User: The target is the protein component of ribonuclease P from Eubacteriales, part of the enzyme that trims precursor tRNA. Where does this nanobody sit on it?

Target: MIFSESLKKNQDFQSVYRAADSKANRYLVLYRLDNGLSKNRIGISVSKKVGNSVVRHHMCRLIRESYRLNEKSIKPGYDLVVVVRPLAKGRSYREIESALLHLMKLQDLYQELSSENQDEKDLNRND

Starting nanobody: EVQLLESGGGEVQPGGSLRLSCAASGFTFSDAIMSWYRQAPGKQREWVSTIYSNGITDYAESVKGRFTISRDNAKNTLYLQMSSLRAEDTAVYYCATPIFRGGFLDVEDDDYWGQGTLVTVKP

A model of the two together, with the target as the first chain:
């Protein structure tokens, strides 16, 4: 990731959960906390409720790639935790990316890129 | 330090009810995601239910409609109301909350665990 760091300490995860500023859909829960920095930090929680270690590693990778590919469109200044719900097991990359971006928009974390890039994406919004 | 103490287990007849409790300390309980797991003799620990800090709940299919997870944030206590109990519900029940020790490159999958409380449903 170019513009973001990983959350590394359990205390940081607990601080994000403490803010209780979250949204959920059927696959994911997204927590956010204003961190007062010029960058984002992201953590991914994939517990045993989702599956064995192979499944959990796969899910973590899907979310990481979804974030990495959309990183420029995410507002800076937040600590974020993505929690994977049991129904996410077995979902495709596209389903997981869609779920993540949906929550980013609900949490007002999505920002327009340069007008050129965003205009192309926005013109396809009615698909 | 995180501490989780389960209680409320015991023996019960099929079709009976029990309410499990988990007293929590060492973290801000109201902000935590809390789960119940269970482990029957000779089997792997299995997930039972989760309650998120925003009040959303998830249940394993085997317990949907029979078990209700809840929390009392003023008392730092997690509950599992079990009803219509069956022989297959016999297990040690654990409460848990996630721990994370790494970044994007480490899938942190551990939980803090209590010592468990035994539920026995007589055959």

Expert: It covers a site of helices, strands and loops, where hydrophobic target residues such as Y17, V29 and V83 lie among basic ones such as R18, R64 and R85. Numbering is sequential along each chain, without an antibody scheme. All structures and binding changes here are predictions, not measurements.

User: The first candidate changes Y to D at position 52 in the binder's CDR2, where tyrosine rests on target V29. Is that an improvement?

Expert: No, a predicted regression. No reliable pose emerges, but aspartate probably cannot replace the ring's hydrophobic packing.

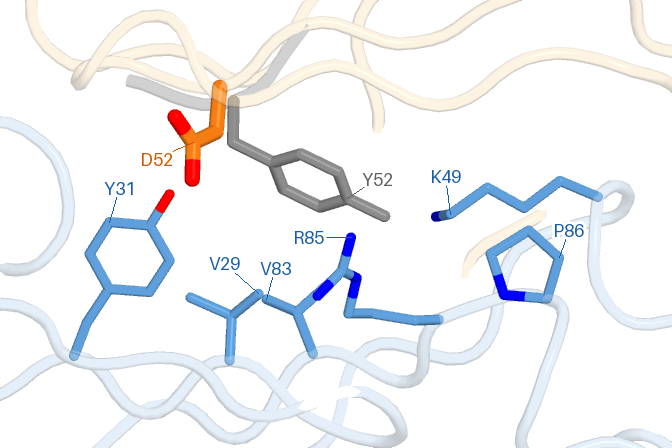
Y to D at position 52, overlaid on the earlier pose near target V29 and V83, with the old side chain gray, the new orange and target residues blue. Each close-up shows one of several predicted models, with close polar atoms joined by dashes; a bond that most other predictions lack is treated as absent in the text.

User: Any benefit from I to K at position 33 with F to L at position 104? Binder I33 touches target Y17, Y31 and V83, while F104, in CDR3, contacts target M1, S6, I42, R64 and Y67.

Expert: None; the pair is a predicted liability, with an uncertain pose. Burying lysine's charge may be costly, though neither mutation is isolated.

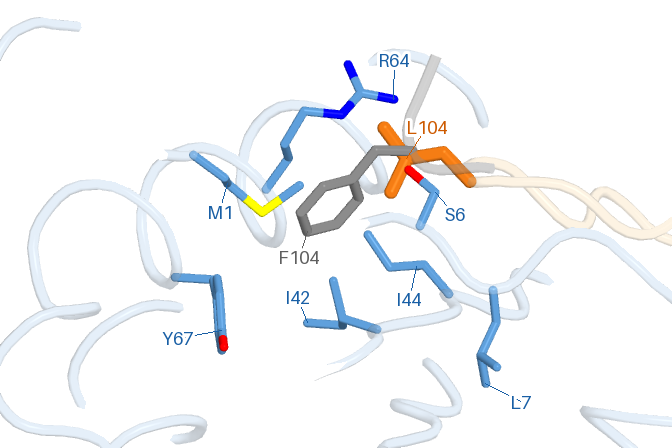
F to L at position 104, near target I42, R64 and Y67.

User: What is the expected outcome of F to H at position 100? The phenylalanine lies against target F13, and its backbone hydrogen-bonds to N10.

Expert: Probably much improved binding, making this the running best. Histidine keeps those contacts, adds a backbone bond with target N10, packs against N10 and Y17, and hydrogen-bonds to Y17. A ring that both packs and hydrogen-bonds seems to suit this partly polar spot.

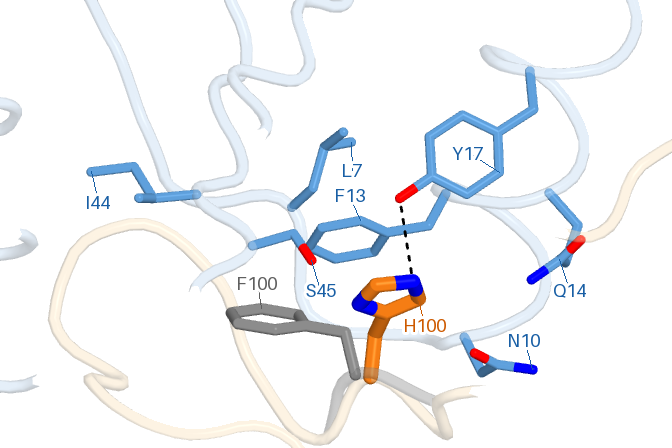
F to H at position 100, near target N10, F13 and Y17.

User: Binder G102 makes a backbone-to-backbone hydrogen bond with target K8. Does G to T at position 102 improve binding?

Expert: No, it is modelled as a regression. Threonine loses the bond and only grazes target L7, K8 and F13. The loop may need glycine's flexibility here.

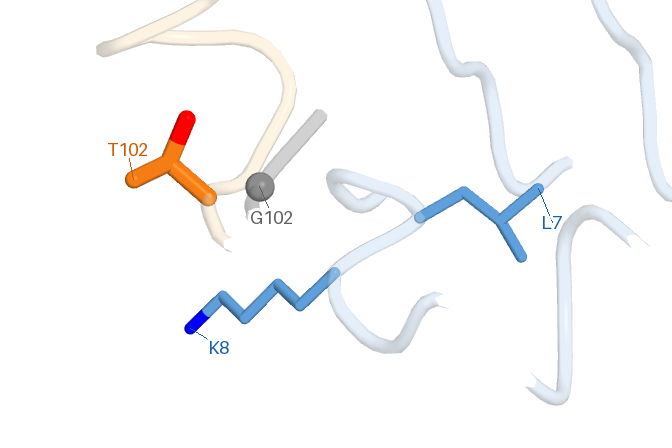
G to T at position 102, beside target L7 and K8.

User: Any benefit from S to Y at position 53, where serine hydrogen-bonds to target Y31?

Expert: None; it is a large predicted liability. Tyrosine lies against target A20 and Y31 without that bond. Binder D31 also loses its salt bridge to target R18, and binder Y37 its contacts with target K48 and K49. The bulky ring plausibly displaces the nanobody.

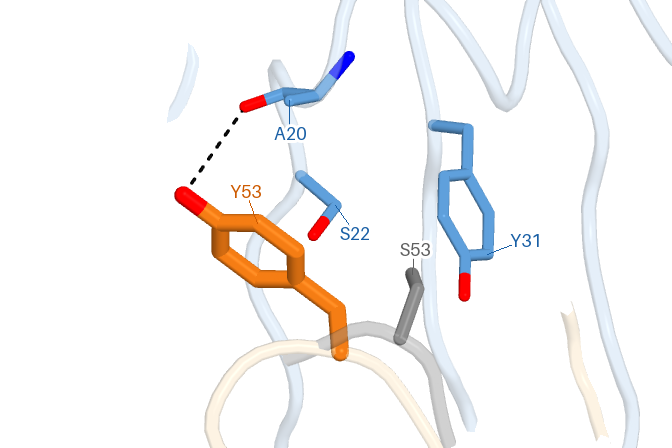
S to Y at position 53, near target A20, S22 and Y31, with the old binder overlaid on the new pose.

User: What should I expect from G to F at position 102, again replacing the glycine bonded to target K8?

Expert: Probably diminished binding. Phenylalanine packs against target S6 and K8, which apparently does not repay the lost backbone bond.

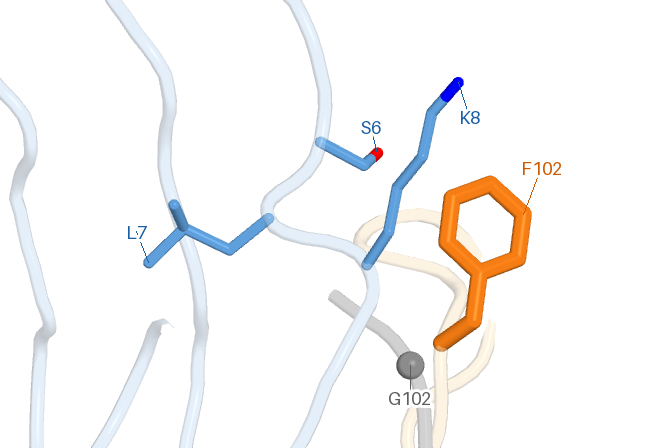
G to F at position 102, beside target S6, L7 and K8.

User: Binder D31 and D58 form salt bridges with target R18 and R85, respectively. Is D to W at position 31 with D to Y at position 58 an improvement?

Expert: No, a large predicted regression, with no dependable pose. Removing both arginines' acidic partners is a likely cause, though each mutation's share is unknown.

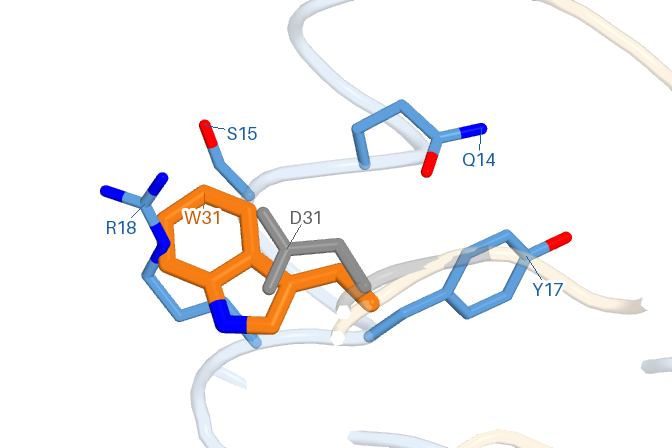
D to W at position 31, overlaid on the earlier pose near target Y17 and R18.

User: Any benefit from G to S at position 103, whose backbone pairs with that of target L7?

Expert: No predicted benefit, no harm, so the running best keeps glycine. Serine only brushes target S6, L7 and K8. The contacts do not explain why losing this backbone bond is tolerated.

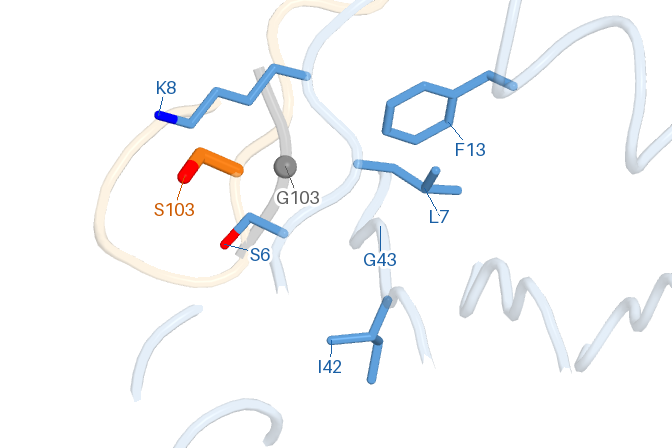
G to S at position 103, near target S6, L7 and K8.

User: What is the expected outcome of D to E at position 31, at the salt bridge to target R18?

Expert: Probably diminished binding. Glutamate touches target Y17 and R18 but forms no bridge. Elsewhere, binder D109 gains a bond to target V46, while binder Y37 leaves target K48. The charge is unchanged, so side-chain length seems to matter.

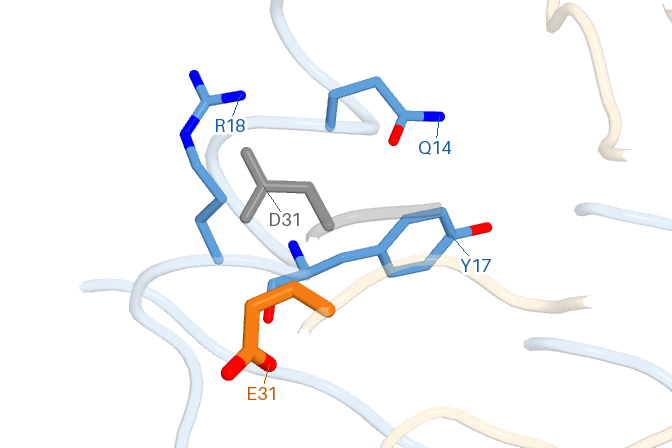
D to E at position 31, near target Q14, Y17 and R18.

User: Does N to Y at position 54 with F to Y at position 104 improve binding? Binder N54 hydrogen-bonds to target S22, and F104 nestles among target residues including I42, I44 and Y67.

Expert: No, the prediction is a regression. Binder Y54 bonds to the backbone of target A20 instead, and Y104 to that of target R64, leaving Y67. Binder D31 loses its salt bridge, which may outweigh the new bonds; neither mutation can be blamed alone.

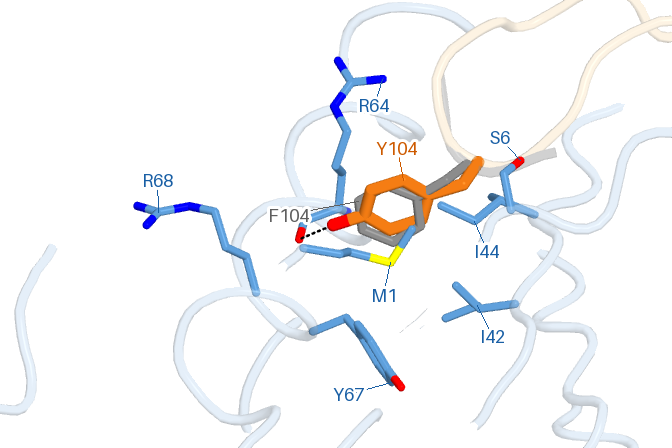
F to Y at position 104, near target I42, R64 and Y67.

User: Any benefit from I to L at position 33 with G to M at position 102? The isoleucine contacts target Y17 and V83, and the glycine bonds to target K8.

Expert: None; this is a severe predicted liability with an unresolved pose. That fits the other replacements of G102, although leucine's different shape may contribute.

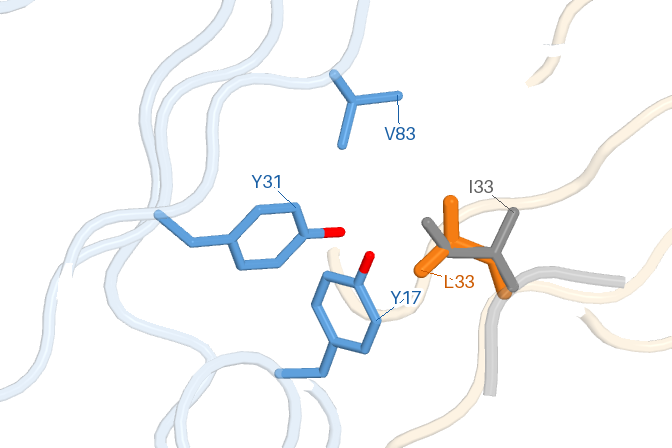
I to L at position 33, near target Y17, Y31 and V83.

User: What is expected from D to Y at position 58 with H to F at position 100? The aspartate engages target R85 and P86, and the histidine target N10, F13 and Y17.

Expert: Probably greatly diminished binding. The pose is uncertain, but the new side chains cannot supply the R85 salt bridge or the Y17 hydrogen bond, which may explain it.

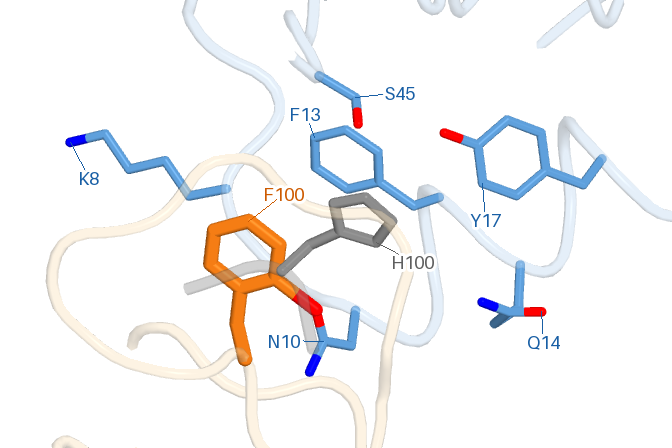
H to F at position 100, near target N10, F13 and Y17.

User: Is D to G at position 58 with F to R at position 104 an improvement? These replace the partner of target R85 and the ring beside target I42 and R64.

Expert: No, a large computed regression, without a trustworthy pose. Removing an acid and adding a base probably both clash with this positive surface.

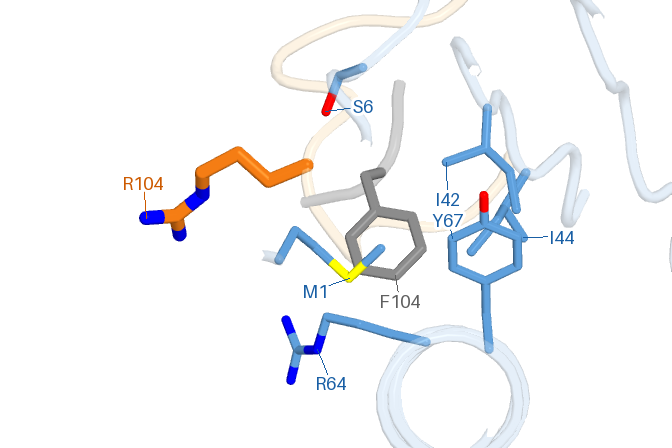
F to R at position 104, overlaid on the earlier pose near target I42, R64 and Y67.

User: Any benefit from V to Q at position 107 with D to T at position 111? The valine rests on target H57 and C60; the aspartate just reaches target K48.

Expert: Yes, a predicted benefit, and both join H100 in the running best. Binder Q107 skims target C60 and R64, T111 still only grazes target K48, and binder W113 now packs against that lysine. Such light contacts explain little; CDR3 may settle differently.

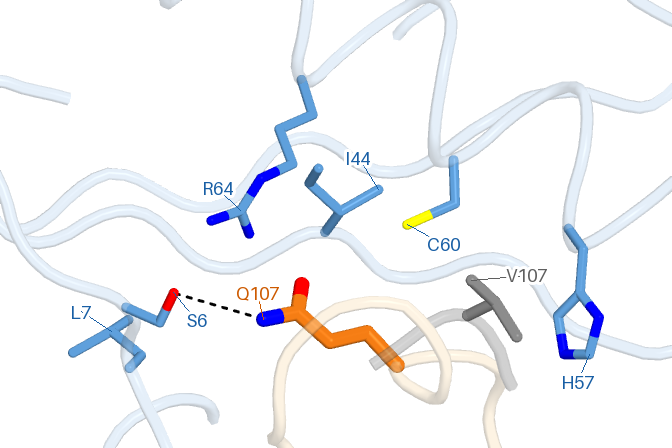
V to Q at position 107, near target H57, C60 and R64.

User: What is the expected outcome of S to A at position 53 with H to F at position 100? The old side chains hydrogen-bond to target Y31 and Y17, respectively.

Expert: Probably much weaker binding. There is no reliable pose, but neither replacement side chain can hydrogen-bond, a plausible reason for the joint loss.

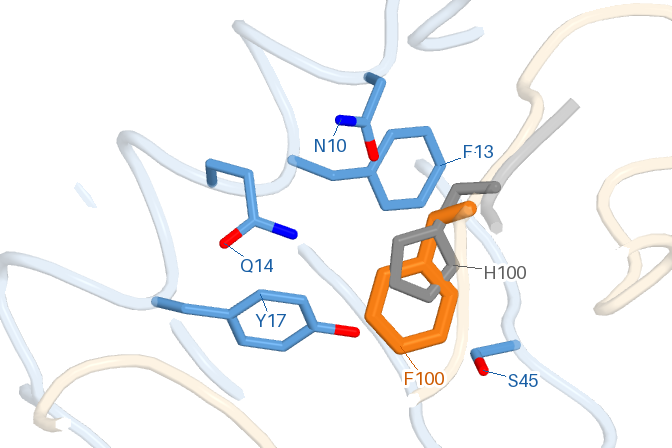
H to F at position 100, beside target F13, Y17 and S45.

User: Does F to D at position 104 with L to Q at position 105 improve binding? In the running best, F104 now only brushes target S6, C60 and R64, and L105 hardly reaches target R61.

Expert: Yes, a predicted improvement, and both are kept. Binder D104 hydrogen-bonds to target S6, and the backbone of Q105 to target R64. With the phenylalanine's earlier packing already gone, polar and acidic residues may suit this basic patch better. The credit belongs to the pair.

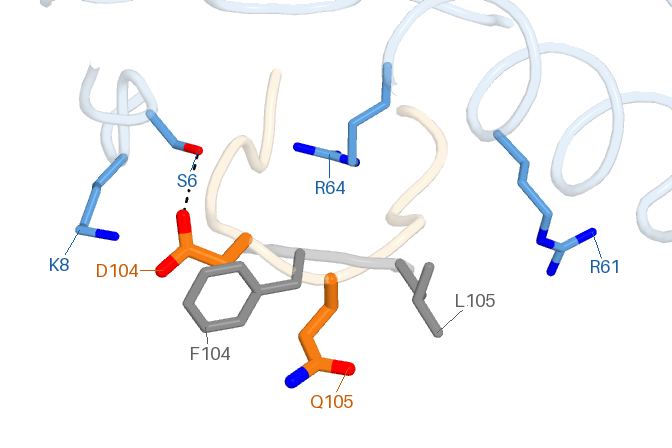
F to D at position 104 and L to Q at position 105, near target S6, R61 and R64.

User: Which candidate ranks best overall?

Expert: The one carrying H100, D104, Q105, Q107 and T111. It has a confidently modelled interface and is predicted to bind far better than the start.

Its sequence: EVQLLESGGGEVQPGGSLRLSCAASGFTFSDAIMSWYRQAPGKQREWVSTIYSNGITDYAESVKGRFTISRDNAKNTLYLQMSSLRAEDTAVYYCATPIHRGGDQDQEDDTYWGQGTLVTVKP

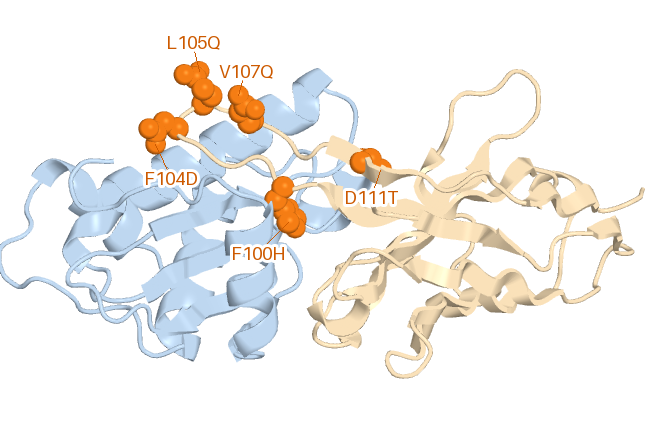
The whole final complex, with the target pale blue, the binder pale orange and side chains that differ from the start as orange spheres.

User: What does this target want from a binder?

Expert: The predictions favor acids facing its arginines. In the best candidate, binder D31 pairs with target R18, D58 with R85, D106 with R61 and R64, and E108 with R56, though D106 and E108 are never varied. Binder I33 and Y52 supply hydrophobic packing around target V83.

They also favor histidine at binder position 100, the clearest single gain, a small hydrogen-bonding residue at 53 and glycine at 102. The polar pairs D104 with Q105 and Q107 with T111 are supported only as pairs. They disfavor bulk at 53 or 102, aspartate at 52, a longer acid at 31, and combinations that remove salt bridges or add positive charge.